Scientist: The target is heat shock protein 15 from a Xanthomonadales bacterium: MTEVTEDSVRLDLWLWAARFYKTRAIAQKAITGGHVELNEQAVSKPARALKIGDRLRLTMHHQRLELQVLGLSAKRASAPVAQALYAETEASRQAREAAAELRRLQGRVGPQSRPEGRDRRVLRSLKEGG

The starting nanobody, numbered sequentially like the target, is: EVQLVESGGGLVQAGDSLRLSCTASGRTSRIITMAWFRQAPGKEREFVSVINLKSRFTDYADSVRGRFSISADSAKNTVYLQMNSLKPEDTAVYYCAVKVLPKGSPSSPPDGRLHWGQGTQVTVSS

A model of the two together, with the target as the first chain:
């Protein structure tokens, strides 16, 4: 018997298993709080079924990340195993890079009004969208 | 760093079979997942099939389940898609994709995206 006998897994469980959230409870709150979209639609039910081939958009700590689901797991995966469960879409990567460039340019314009502080553009690459 | 070359596409009749292959070259040692996607004219690219190279887990889109079969030859860094009972609705450009386990360095963050091939056309006439 394989670990996966069905073609789907609960969204909250998968997000925890893939290491996007430290606990399942945190994943549940992210879903009910509207921070997760599945196939371009907002999801509020943590029990929503997730299938391979679905796309997810996660909004986390001023970052957006769009993922292609490539595997299912109901168990918290090690980092290499978690990486096999998904891949960032090219559109998501490009959007994060474009947003980072825009913040870099905006950070150079206003000495008095930096929405997020003056050195943020080097803190994390790809902050928005990721 | 990873290059993918698909082959095996063509024009076939409904009900026929076709076998696609995709060979990865370059920095292939960290490939963990190989997959097939397809894009029909005017539509978004959609998932077709996936294989995890370590666990050998496979899965399929509902539209192809039971007709398509994915396999891999790890020694050749090659993934195959056997497509049976083809329908006109299967007409698309088929893309090979691989997920490489990210490797960070002090000067660059890991890249967790899919790497894509150029695509091979499959046309199924009625």

Colleague: All structures and binding effects here are computational predictions, with no experimental measurements behind them.

Scientist: What does Pro109→Ser in the binder's CDR3 do?

Colleague: The modelled interface deteriorates. Neither residue keeps a contact with the target, but the binder shifts and its Gly112 loses a backbone hydrogen bond to target Glu88. Proline's rigid ring may help hold the loop in place.

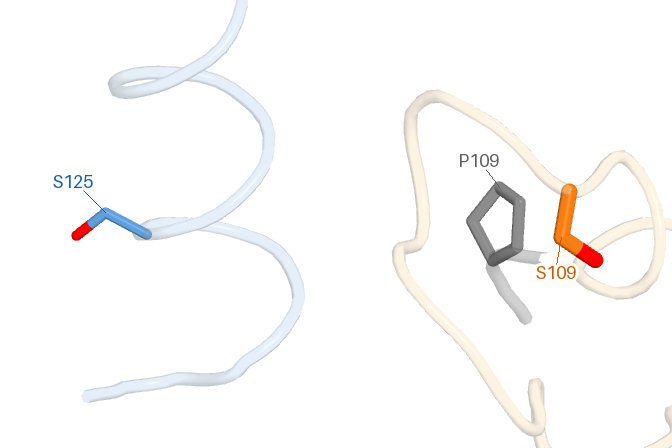
Pro109→Ser, with the old side chain in gray, the new one in orange and target Ser125 in blue. These views use one predicted model apiece and draw its polar contacts as dashes; the text follows the consensus of the predictions, so the two can differ.

Scientist: And Leu101→Trp, in the same loop?

Colleague: This also worsens the modelled interface. Leucine rests against target Pro80 and Gln83. Tryptophan reaches Ala79 as well, but the binder moves, suggesting that the large ring fits only at a cost elsewhere.

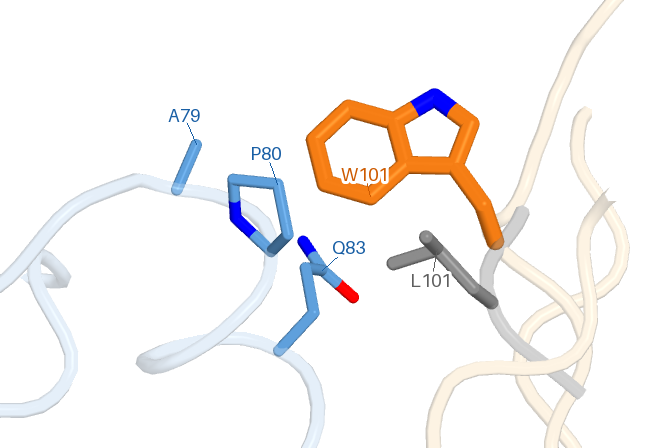
Leu101→Trp with target Ala79, Pro80 and Gln83.

Scientist: What about Asp59→Thr in CDR2?

Colleague: The modelled interface deteriorates sharply. Aspartate lies against target Ile52, close to the like charge of target Asp7. Threonine removes that charge, yet the variant cannot be placed reliably, so no contacts explain the loss.

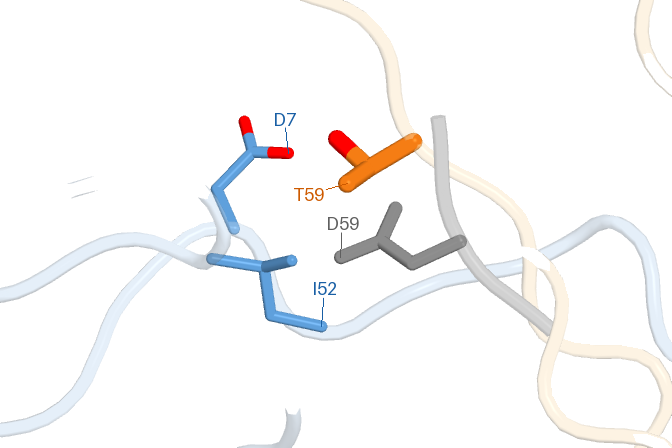
Asp59→Thr with target Asp7 and Ile52.

Scientist: How does Asp59→Ile fare?

Colleague: Again there is a large deterioration in the model. Isoleucine could in principle pair with the hydrophobic target Ile52 that aspartate touches, but no dependable binding arrangement emerges. Like threonine, it branches near the backbone, which may be awkward here.

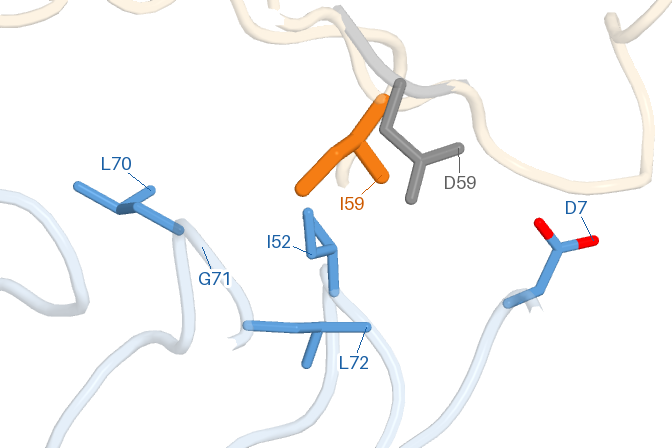
Asp59→Ile laid onto the parent's pose, with target Asp7, Ile52 and Leu70.

Scientist: What happens with Ile32→Phe in CDR1?

Colleague: The modelled interface becomes far worse. Isoleucine sits against target Gln83 and Ala84, whereas with phenylalanine the binder's placement is uncertain. The ring may be too bulky for that spot.

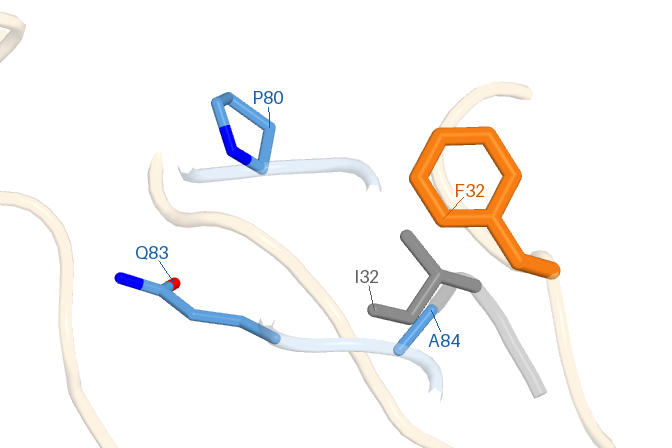
Ile32→Phe with target Pro80, Gln83 and Ala84.

Scientist: And Leu101→Asn in CDR3?

Colleague: It causes a steep deterioration of the modelled interface, with no trustworthy pose. A small polar amide probably cannot replace leucine's nonpolar contact with target Pro80 and Gln83.

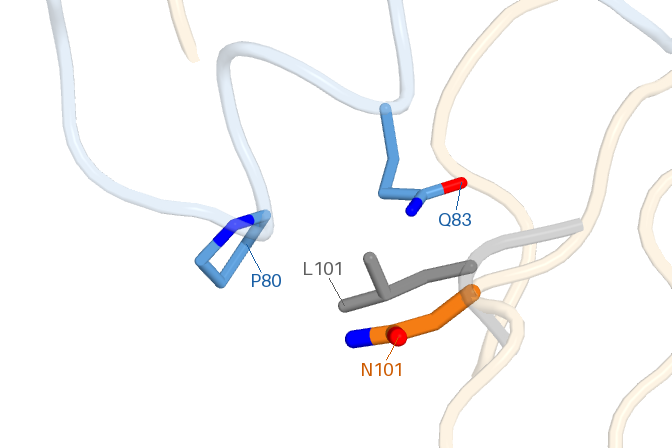
Leu101→Asn with target Pro80 and Gln83.

Scientist: What does Asp59→Phe do in CDR2?

Colleague: The modelled interface deteriorates, though less than with threonine or isoleucine. Phenylalanine keeps the contact with target Ile52 and lies against Asp7 without repelling it. Removing the charge is apparently not enough.

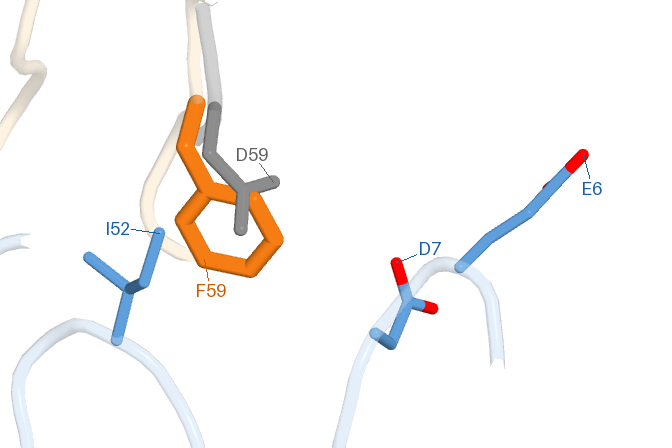
Asp59→Phe with target Glu6, Asp7 and Ile52.

Scientist: How about Arg113→Lys in CDR3?

Colleague: The modelled interface deteriorates severely. Arginine forms a salt bridge with target Glu90 and leans on target Arg93 despite their like charges. Lysine keeps the charge but yields no reliable pose, so arginine's reach and flat guanidinium group may matter.

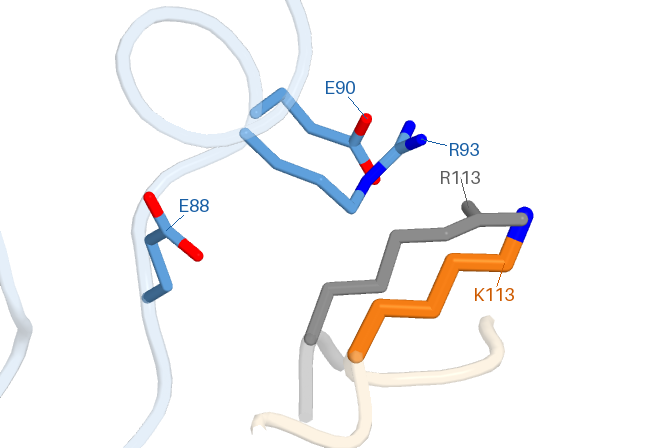
Arg113→Lys with target Glu88, Glu90 and Arg93.

Scientist: And Asp59→Gly in CDR2?

Colleague: The modelled interface improves, and this variant replaces the starting design as the parent sequence. Glycine only grazes target Ile52, and the repulsion with Asp7 at this position is gone. The binder resettles, bringing its Val50 against target Leu70. Since the other neutral replacements do harm, the gain may come from the space or backbone freedom that glycine provides.

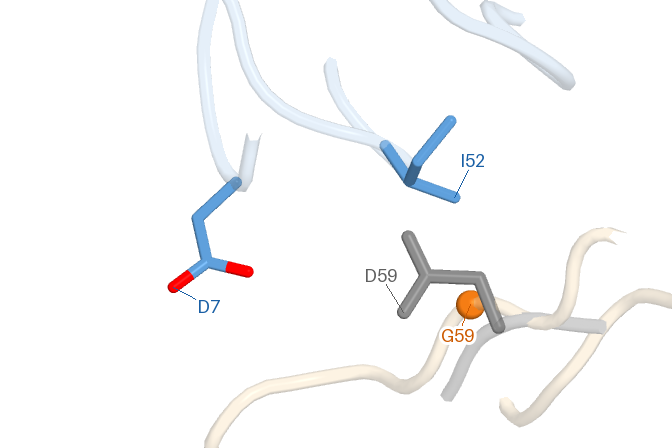
Asp59→Gly with target Asp7 and Ile52.

Scientist: On that parent sequence, what does Asn52→Arg in CDR2 do?

Colleague: It makes the modelled interface worse. Asparagine hardly reaches target Ala84, while arginine presses against it and the binder shifts. The longer side chain may gain that contact at the expense of the overall fit.

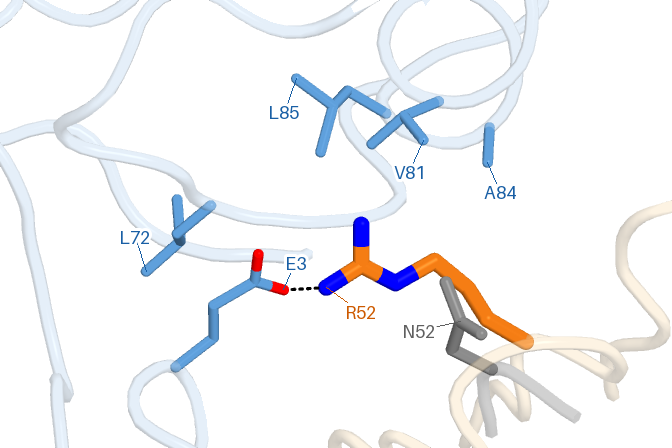
Asn52→Arg with target Val81, Ala84 and Leu85.

Scientist: What about Asp111→Asn in CDR3?

Colleague: The modelled interface is essentially unchanged in quality, so the parent sequence keeps aspartate. A salt bridge to target Arg93 gives way to a faint contact with Arg96, while binder Pro110 comes to rest on target Tyr86. These changes may offset each other.

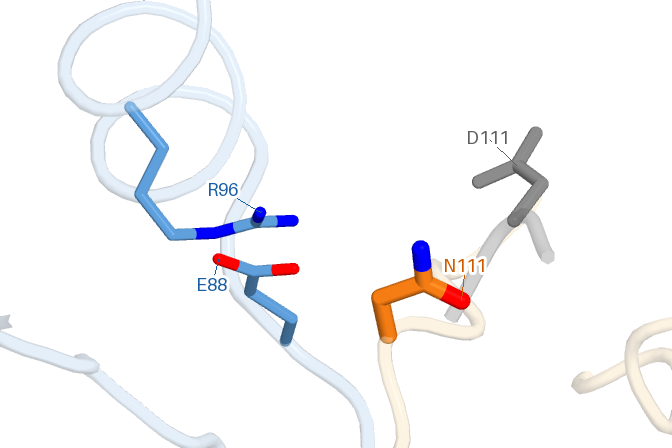
Asp111→Asn, with the parent laid onto the new pose beside target Glu88 and Arg96.

Scientist: And Gly59→Glu in CDR2?

Colleague: Here the modelled interface deteriorates greatly. Glycine just brushes target Ile52, and with glutamate the binder has no convincing placement. Restoring both bulk and negative charge near target Asp7 is a plausible cause.

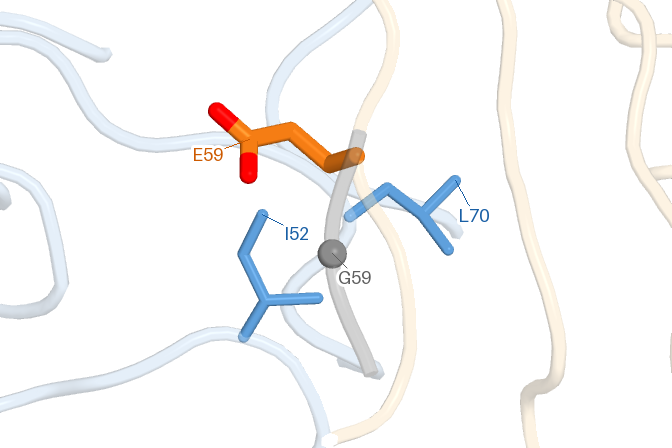
Gly59→Glu with target Ile52 and Leu70.

Scientist: How does Lys99→Ser in CDR3 fare?

Colleague: The modelled interface is much poorer. Lysine hydrogen-bonds to the backbone of target Gln83 and Tyr86 and to the Gln83 side chain, and it lies against Ala87. Serine scarcely meets Gln83 and seems too short to sustain that network. The binder shifts, and a new contact between its Pro110 and target Tyr86 does not compensate.

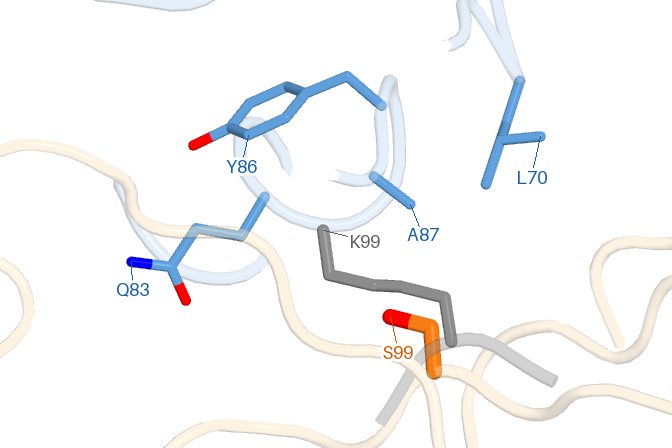
Lys99→Ser with target Gln83, Tyr86 and Ala87.

Scientist: What does Ile32→Phe in CDR1 do with Gly59 present?

Colleague: The modelled interface deteriorates. Isoleucine's packing against target Gln83 and Ala84 becomes a glancing contact with Pro80 and Ala84. The binder moves, and its Lys99 loses the hydrogen bond to the Gln83 side chain. The ring appears to fit poorly in both backgrounds.

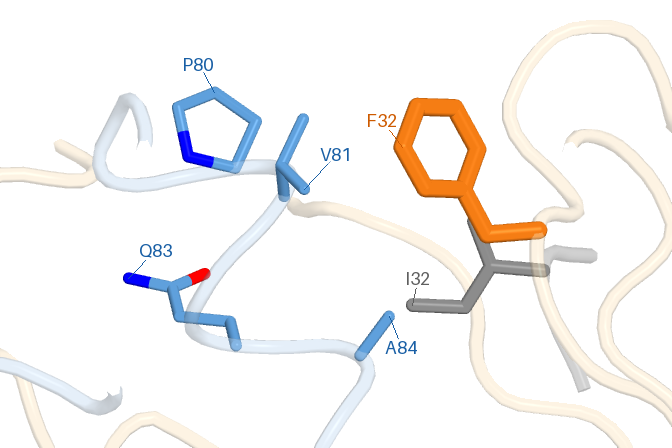
Ile32→Phe with target Pro80, Val81, Gln83 and Ala84.

Scientist: And Leu101→Asp in CDR3?

Colleague: This mutation worsens the modelled interface. Aspartate makes no lasting contact where leucine meets target Pro80 and Gln83. Binder Ile32 also loses its contact with Gln83, although binder Lys99 gains packing against target Tyr86. Together with the tryptophan and asparagine variants, this suggests that the site suits a medium-sized nonpolar side chain.

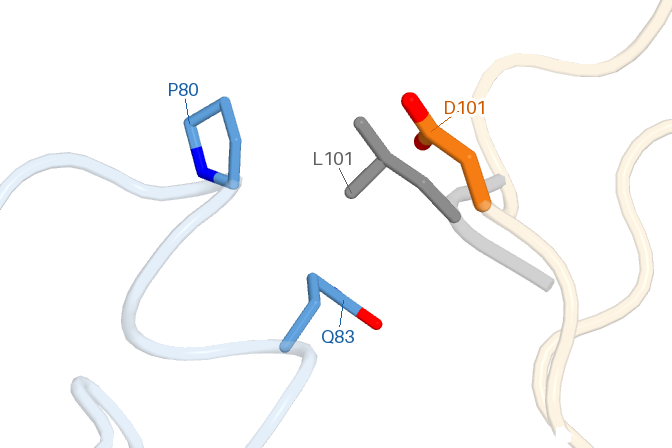
Leu101→Asp with target Pro80 and Gln83.

Scientist: What about Gly112→Ala, in the same loop?

Colleague: It improves the modelled interface and joins Gly59 in the parent sequence. Glycine and alanine make the same backbone-to-backbone hydrogen bond with target Glu88, so the contacts do not explain the gain. Alanine is less flexible and might steady the loop.

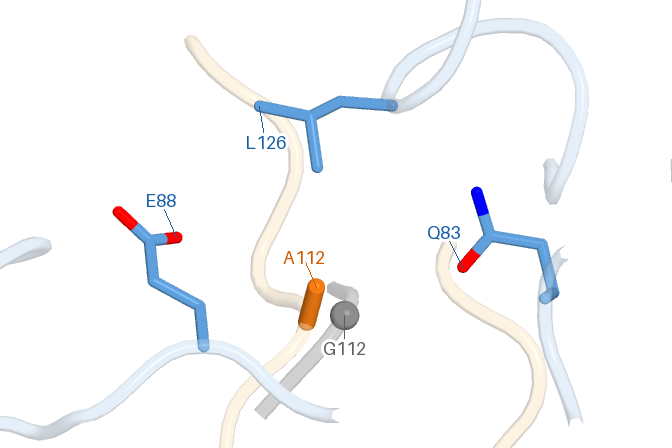
Gly112→Ala with target Gln83, Glu88 and Leu126.

Scientist: Which design comes out best overall?

Colleague: The one carrying Asp59→Gly and Gly112→Ala. Its interface is confidently modelled and greatly improved over the start. Its sequence is: EVQLVESGGGLVQAGDSLRLSCTASGRTSRIITMAWFRQAPGKEREFVSVINLKSRFTGYADSVRGRFSISADSAKNTVYLQMNSLKPEDTAVYYCAVKVLPKGSPSSPPDARLHWGQGTQVTVSS

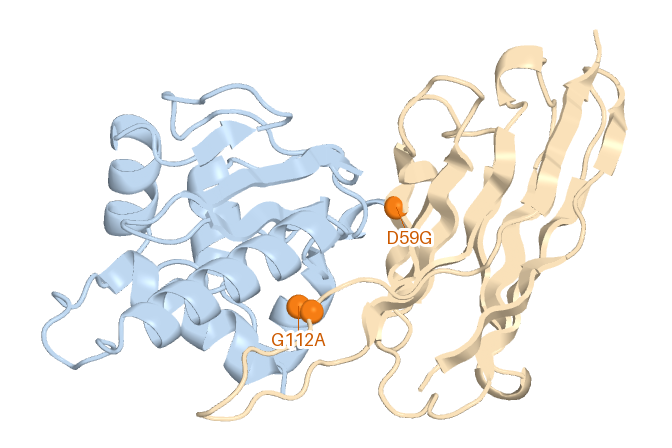
The final complex, with the target in pale blue, the binder in pale orange and the side chains that differ from the start as orange spheres.

Scientist: So what does this target want from a binder?

Colleague: The predictions favor a CDR3 fitted closely to the target's stretch from Pro80 to Arg93. That means a long hydrogen-bond donor at binder Lys99, a medium-sized hydrophobic residue at Leu101, and arginine rather than lysine at 113, facing target Glu90. They also favor Pro109 and Ala112, perhaps for loop shape, while position 111 accepts either aspartate or asparagine.

In the other loops, they favor aliphatic Ile32 against target Gln83 and Ala84, and glycine at 59, with binder Val50 meeting target Leu70. The modelled framework makes contacts too, though no variant tests them. Its Phe37 meets target Gln68 and its Phe47 covers target Ile52 and Gly53, while its Glu44 and Asp62 form salt bridges with target Arg55 and Lys51, respectively.

The predictions disfavor bulkier residues at binder positions 32, 52 and 101, small polar ones at 99 and 101, and every side chain tried in place of glycine at 59. Touching more of the target does not by itself improve the modelled interface.